Client: An arginine on my target, a 2'-5' RNA ligase family protein from Cytophagales, sits among aspartates from my nanobody.

The target sequence: MPEKKEDKRKLYFIGIVPPSPVFEEALKIKQYVYAQYGSKGALKSPPHITLHMPFKWDELKEEKLVDLLNEFVSECPIKPFALRLKSFDCFEPRVIFIAVEKSESLLVLQQELNRFCKTNLNLFNATYKEHAYHPHLTVAFRDLKKPDFYKAWSEFKDKPFEGNFLVNEFVLLKHNGQVWEKFISFPLK

The starting binder: QVQLVESGGGLVRPGGSLRLSCAASGSDVALDAMGWYRQAPGKQRELVARIYIGGGIIYADSVKGRFTISRDNAKNAVYLQMNSLKPEDTAVYYCNALDFDGGSTDYWGQGTQVTVSS

The predicted pose of the binder on its target:
């Protein structure tokens, strides 16, 4: 076993934060879940769809991270694209989310970003090519107690939702020790 | 205080299968990620597989197509089905869990030996 050392790196992830009005619509659902079912875990981040799972990075080298992500987006062939959110689904019994309708552009963007991060940043990502990327916008998260999950899911499973927006950027999010915050945006094209 | 308990290691012949299990105790909520690392004698510890609470999965290239990771969020448990085992898979396998609440915290199990030998 290697000896433990205090880890002073900061925590980041990369995602899509929907614009208004979808942002506010999703946030209201996250707030509703907290008020009705007691799960506040999803409120520790803005509404988002993850492209690259959380990773640790030396804050002293933060400029390098940002510079390389700017390089990625400057060379990225993916142009802004429409994304459709529809209905609710779950990862039983802890997570309820707004489902993302299949989008080839989203899948390619996620795939290219992961390849770039592995190659240029030496970051392992949650997706290798063999397993499915499952985009989703979480509204009830891991602090949802099992009885409350089933109450919430019985309400949400047939509840309609629809949101459409243009994905014209992705965002680097940074954990401040308490919550996730938007840090830097990277416009497509 | 999160504690990880591994089981399922052992001795198996090449081409055989094993299933590793790991359960987390001491947390009232599901962990952000759970997975497996391995360390062979004289080698650095390497990631084998990781599964996030949202369903994202990572596999090491050396195990793709042979190993399958899964989790039971309700039990805070993670499983590794290892098929088509090779002598190169011989190592101590460590359960690992991540908790991003309030920062970044890694938890480690004590390890379970997997030996693939004729």
């Amino acid at each position: 076993m290697p000896e433990k050392k205090e880890d002073k790196r900061k925590l980041y992830f990369i995602g899509i934060v929907p614009p208004s009005p979808v942002f506010e619509e999703a946030l209201k659902i996250k707030q509703y879940v907290y008020a009705q079912y007691g799960s506040k875990g999803a409120l520790k981040s803005p509404p988002h769809i993850t492209l690259h799972m959380p990773f640790k990075w030396d804050e002293l080298k933060e400029e390098k991270l940002v510079d390389l992500l700017n390089e990625f987006v400057s060379e990225c062939p993916i142009k802004p694209f429409a994304l459709r959110l529809k209905s609710f689904d779950c990862f039983e019994p802890r997570v309820i989310f707004i489902a993302v309708e299949k989008s080839e552009s989203l899948l390619v963007l996620q795939q290219e970003l992961n390849r770039f991060c592995k190659t240029n940043l030496n970051l392992f990502n949650a997706t290798y090519k063999e397993h499915a990327y499952h985009p989703h916008l979480t509204v009830a998260f891991r602090d949802l107690k099992k009885p409350d999950f089933y109450k919430a899911w019985s309400e949400f499973k047939d509840k309609p939702f629809e949101g459409n927006f243009l994905v014209n950027e992705f965002v680097l999010l940074k954990h401040n020790g308490q919550v996730w915050e938007k840090f830097i945006s990277f416009p497509l094209k | 205080q999160v504690q990880l308990v591994e089981s399922g290691g052992g001795l198996v012949r090449p081409g055989g299968s094993l299933r590793l299990s790991c359960a987390a105790s001491g947390s009232d909520v599901a962990l952000d990620a759970m997975g497996w690392y391995r360390q062979a004698p004289g080698k650095q510890r390497e990631l084998v597989a990781r599964i996030y609470i949202g369903g994202g999965i990572i596999y090491a290239d050396s195990v793709k197509g042979r190993f399958t990771i899964s989790r039971d969020n309700a039990k805070n448990a993670v499983y590794l089905q290892m098929n088509s085992l090779k002598p190169e898979d011989t190592a101590v396998y460590y359960c690992n869990a991540l908790d991003f609440d309030g920062g970044s915290t890694d938890y480690w199990g004590q390890g379970t030996q997997v030996t693939v030998s004729s």

Consultant: That is the target's Arg142, salt-bridged to the binder's Asp32 in CDR1 and Asp99 and Asp101 in CDR3. Numbering is sequential along each chain, not an antibody scheme. Every structure and outcome here is computed, and none is measured.

Client: Does D28N+F100Y, in CDR1 and CDR3, bind more tightly or more loosely than the start?

Consultant: More loosely, by prediction. Asp28 only grazes the target's Arg94 and Lys145, while Phe100 rests on its Leu11 and Pro54. The variant has no reliable pose, so I can't blame either the lost charge or the added hydroxyl.

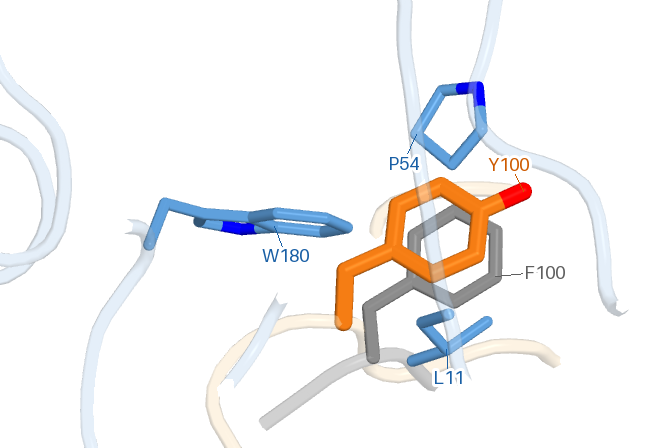
F100Y beside target Leu11, Pro54 and Trp180, with the old side chain gray, the new one orange and target residues blue. Dashes in these pictures mark polar contacts in a single prediction; the text counts only contacts that most of the models share.

Client: Would G56R+Y59A, both in CDR2, be a step backward?

Consultant: Yes, predicted binding worsens. Gly56 brushes the target's Ala126, and Tyr59 lies against its Glu130. Arginine adds bulk and alanine removes a ring, but the resulting placement is too uncertain to interpret.

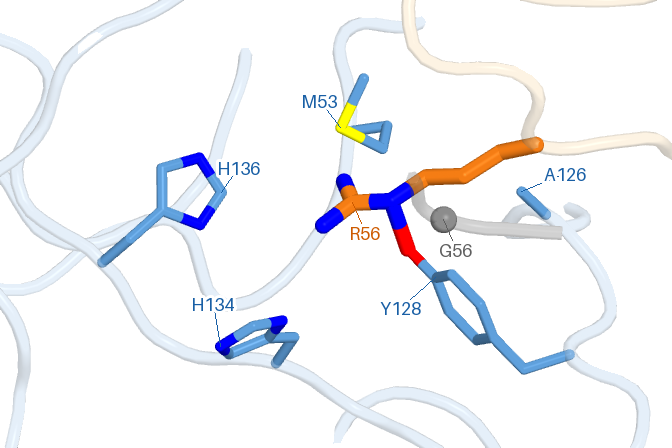
G56R near target Met53, Ala126 and Tyr128.

Client: Is I58N+G102I, in CDR2 and CDR3, stronger or weaker?

Consultant: Weaker, as modelled. Ile58 leans on the target's Asn125 and Ala126, while Gly102 has no lasting contact. Polar asparagine may pack less well, though without a dependable pose that is a guess.

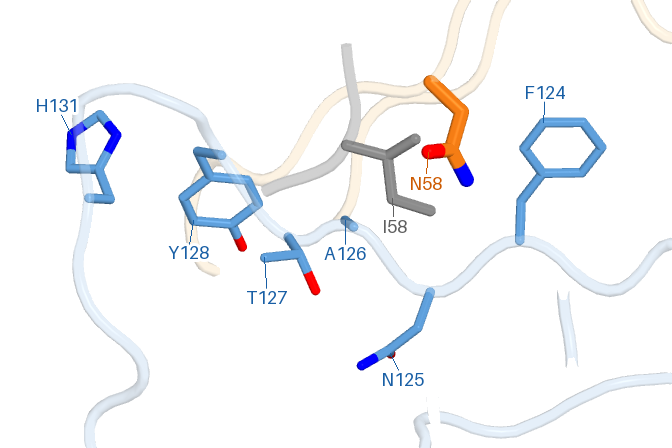
I58N with target Phe124, Asn125 and Ala126.

Client: Is G54E+I57V, in CDR2, a better binder?

Consultant: Yes, it is predicted to be far better, and becomes the parent sequence. Gly54 hardly reaches the target's Phe91, whereas Glu54 packs against Phe91, His136 and Phe141 and hydrogen-bonds to His136 and Thr138. With valine, position 57 trades its backbone hydrogen bond to target Ala126 for one to Thr127, and leaves His131. The binder's Ala30 also gains contacts with Arg94 and Arg142. Glutamate plausibly fills a space that is both aromatic and polar, but this trial doesn't separate the changes.

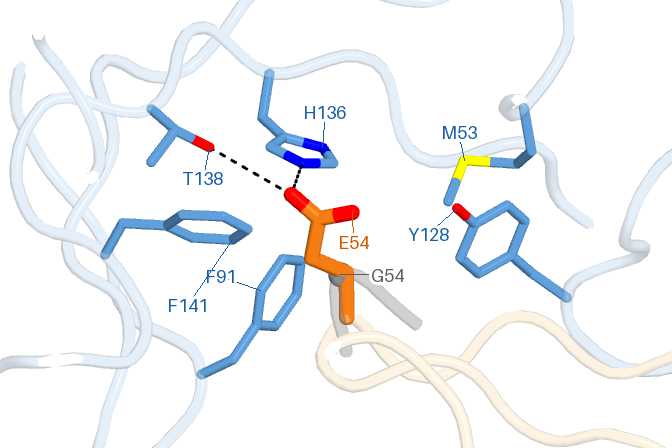
G54E among target Phe91, His136, Thr138 and Phe141.

Client: Does E54Y+G56W, in the same loop, tighten or loosen binding?

Consultant: It is expected to loosen it greatly. Glu54's hydrogen-bonding carboxylate is gone, and tryptophan replaces a glycine that skims the target's Thr127 and Tyr128. Such large rings may crowd the loop, though no convincing pose emerges to show it.

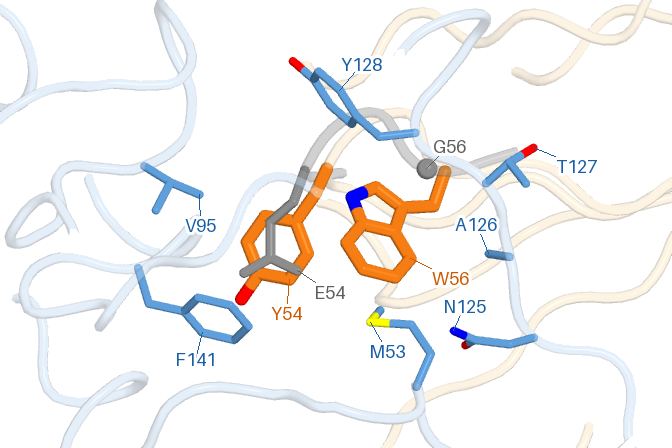
E54Y+G56W near target Met53, Val95, Tyr128 and Phe141.

Client: Would V29E+G55R, in CDR1 and CDR2, set the binder back?

Consultant: No, it is a predicted step forward, and the new parent sequence. Val29 packs against the target's Arg142 and Asp143. Glu29 adds a salt bridge to Arg142, although it sits near the like charge of Asp143. Gly55 scarcely meets target Tyr128, while Arg55 lies on Phe91 and hydrogen-bonds to the backbone of Glu92. Either change could supply the gain.

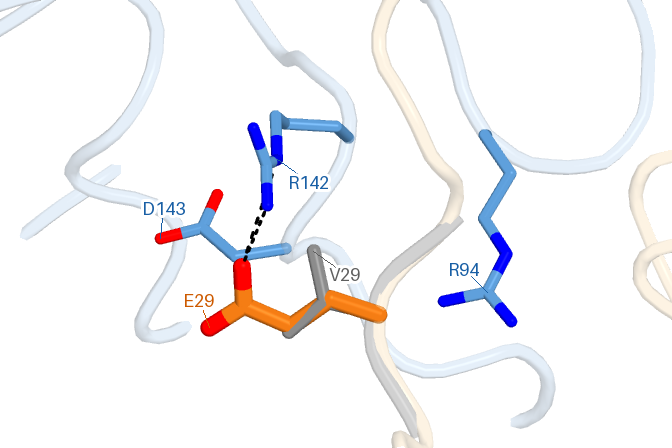
V29E beside target Arg94, Arg142 and Asp143.

Client: Would you call E29W+Y52W, in CDR1 and CDR2, stronger or weaker?

Consultant: Neither; predicted binding is comparable, so the parent sequence stays. Trp29 packs on the target's Arg142 and Asp143, giving up both the salt bridge and the charge repulsion. Trp52 keeps tyrosine's contact with target Met53 and adds Phe124, while the binder's Asp101 loses its bridge to Arg142. Extra packing may offset the lost charge pairing.

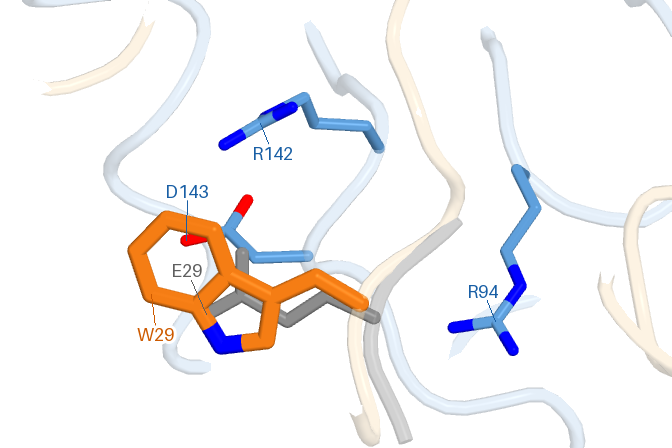
E29W beside target Arg94, Arg142 and Asp143.

Client: Does A30P+G56S, in those same loops, make a better binder?

Consultant: No, a poorer one by prediction. Pro30 still touches the target's Arg94 and Arg142 but loses Ala30's backbone-to-backbone hydrogen bond with Arg142. Proline has no amide hydrogen to donate, which may be the cost. Ser56 reaches target Met53, which glycine does not, while the binder's Glu54 slips off Val95.

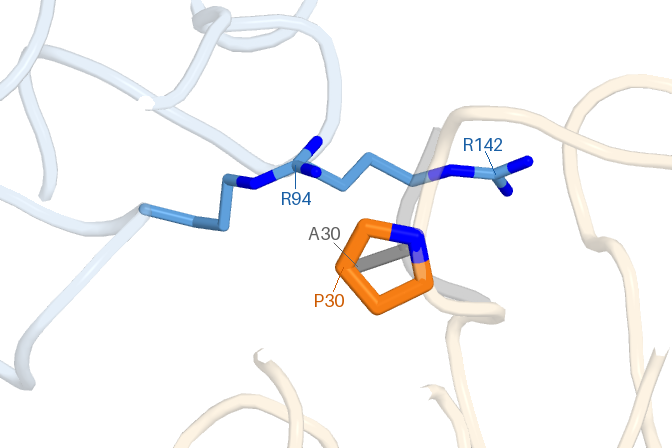
A30P against target Arg94 and Arg142.

Client: Is binding tighter or looser with D28N+E54N?

Consultant: Looser, the predictions say. Asp28 in CDR1 now has a salt bridge to the target's Lys145; asparagine loses it, keeping only the backbone hydrogen bond to Arg94. In CDR2, the shorter Asn54 still touches target Phe91 and His136, but loses Val95, Phe141 and glutamate's hydrogen bonds. Both losses could matter.

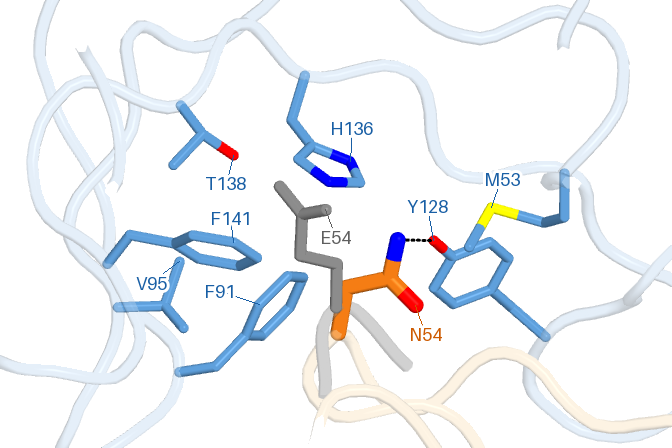
E54N among target Phe91, Val95, His136, Thr138 and Phe141.

Client: Would E54D+Y107D, in CDR2 and CDR3, be a step backward?

Consultant: Yes, modelled binding worsens. Asp54 keeps the charge but hydrogen-bonds to the target's Tyr128 instead of His136 and Thr138, and misses Val95 and Phe141. Position 107 has no consistent contact either way. The pose shifts, and the binder's Asp101 parts from target Lys44. I infer that reach matters at 54, beyond charge alone.

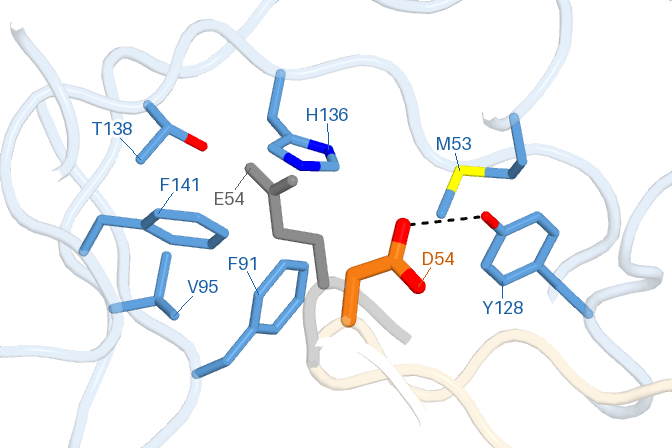
E54D among target Phe91, Tyr128, His136 and Thr138.

Client: Is I58M+D101G, again in CDR2 and CDR3, stronger or weaker?

Consultant: Weaker, as computed. Met58 keeps isoleucine's contact with the target's Phe124 and exchanges Ala126 for Asn125. Gly101 forfeits aspartate's salt bridges to target Lys44 and Arg142, which looks the likelier cause.

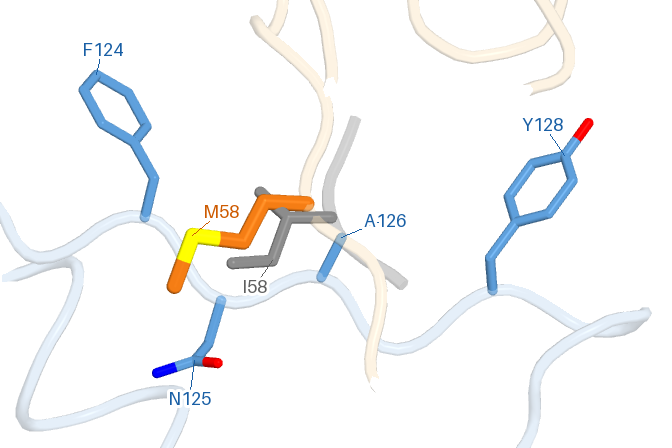
I58M with target Phe124, Asn125 and Ala126.

Client: Is L31F+G56N, in CDR1 and CDR2, a better binder?

Consultant: Yes, it is predicted to be better, and is carried forward as the parent sequence. Neither Leu31 nor Gly56 holds a steady contact; Phe31 just brushes the target's Arg142, and Asn56 packs on its Met53. Yet Glu54 loses its hydrogen bonds and its contact with Val95, and Ser56 also reaches Met53 in a poorer variant. The contacts don't really explain this gain.

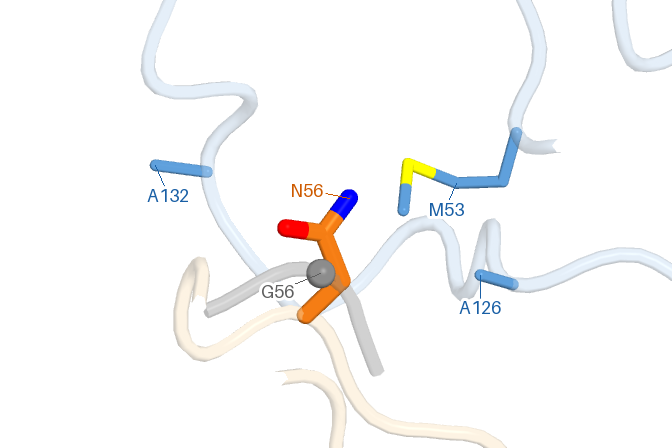
G56N near target Met53, Ala126 and Ala132.

Client: Does Y52H+D99Y, in CDR2 and CDR3, bind more tightly or more loosely?

Consultant: More loosely, by prediction. The smaller His52 keeps the target's Met53 but loses Ala126. Tyr99 merely packs against Arg142 where aspartate forms a salt bridge, and the binder's Ala30 loses some of its hold on that arginine. Glu54 regains its hydrogen bonds, evidently not enough to compensate.

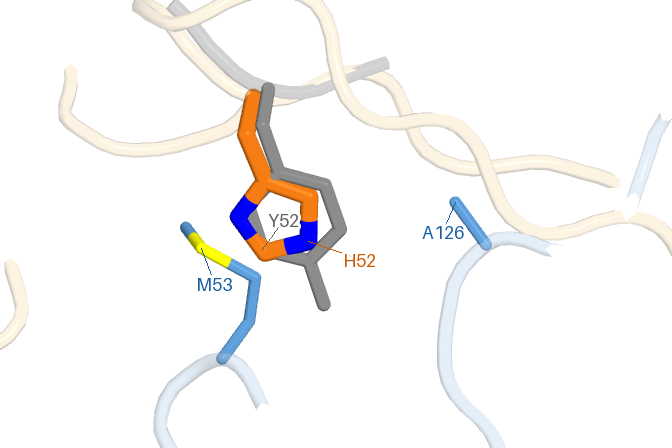
Y52H beside target Met53 and Ala126.

Client: Would D28R+D101I, in CDR1 and CDR3, lose ground?

Consultant: Yes, binding is expected to worsen. Arg28 only skims the target's Arg94 and Lys145, losing aspartate's hydrogen bond and salt bridge. Ile101 touches Arg142 but cannot pair with its charge or that of Lys44. Both changes remove acids facing basic residues, probably a poor trade.

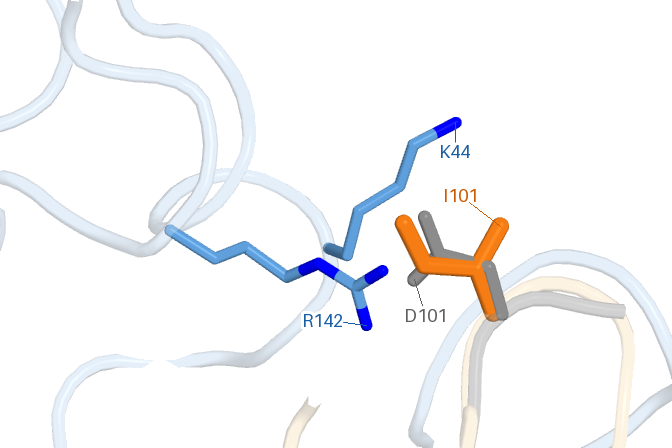
D101I with target Lys44 and Arg142.

Client: And F31P+Y52T, in CDR1 and CDR2: stronger or weaker?

Consultant: Weaker, as modelled. Pro31, like phenylalanine, only grazes the target's Arg142. Thr52 hardly reaches Met53, whereas tyrosine covers both Met53 and Ala126. The binder's Ala30 and Ile58 also lose packing, although Glu54 recovers its hydrogen bonds. The missing ring may be responsible, or proline may constrain CDR1.

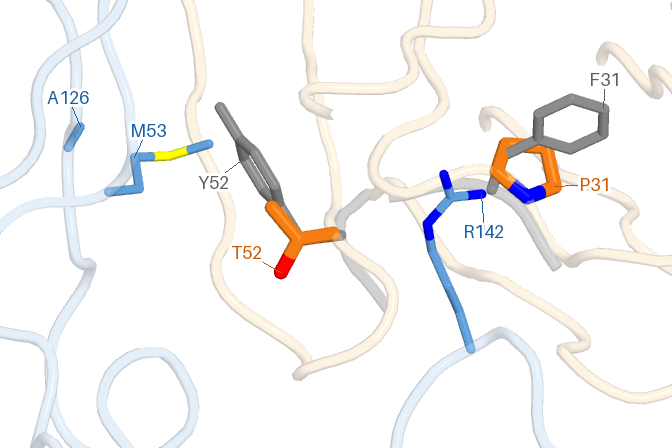
F31P+Y52T near target Met53, Ala126 and Arg142.

Client: Which design comes out best overall?

Consultant: The one carrying V29E+L31F+G54E+G55R+G56N+I57V. It is predicted to bind far better than the start, with moderate confidence in its interface.

Its sequence: QVQLVESGGGLVRPGGSLRLSCAASGSDEAFDAMGWYRQAPGKQRELVARIYIERNVIYADSVKGRFTISRDNAKNAVYLQMNSLKPEDTAVYYCNALDFDGGSTDYWGQGTQVTVSS

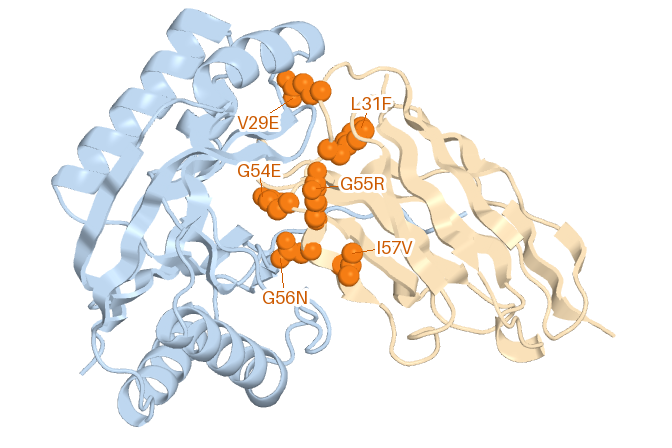
The whole final complex, with the target pale blue, the binder pale orange and side chains that differ from the start as orange spheres.

Client: So what does this target want from a binder?

Consultant: The predictions favor acids facing its basic residues: binder Asp32, Asp99 and Asp101 around Arg142, with Asp101 also reaching Lys44, Asp28 at Lys145 and Asp106 at Lys56. Glu29 joins them, though a variant with tryptophan there fares comparably. Ala30 offers a backbone able to hydrogen-bond with Arg142.

In CDR2, they favor glutamate at 54 against the target's Phe91, His136 and Phe141, even though its hydrogen bonds come and go. The best design also has Arg55 on Phe91, and Asn56 and a large aromatic at 52 on Met53. Hydrophobic packing comes from binder Ile53 near Phe141, Ile58 along Phe124 to Tyr128, and Phe100 on Leu11 and Pro54.

They disfavor removing the acids at 28, 99 or 101, proline at 30 or 31, smaller residues at 52, shorter or aromatic ones at 54, and very bulky ones at 56. Every trial pairs its changes, so each single-position preference remains an inference.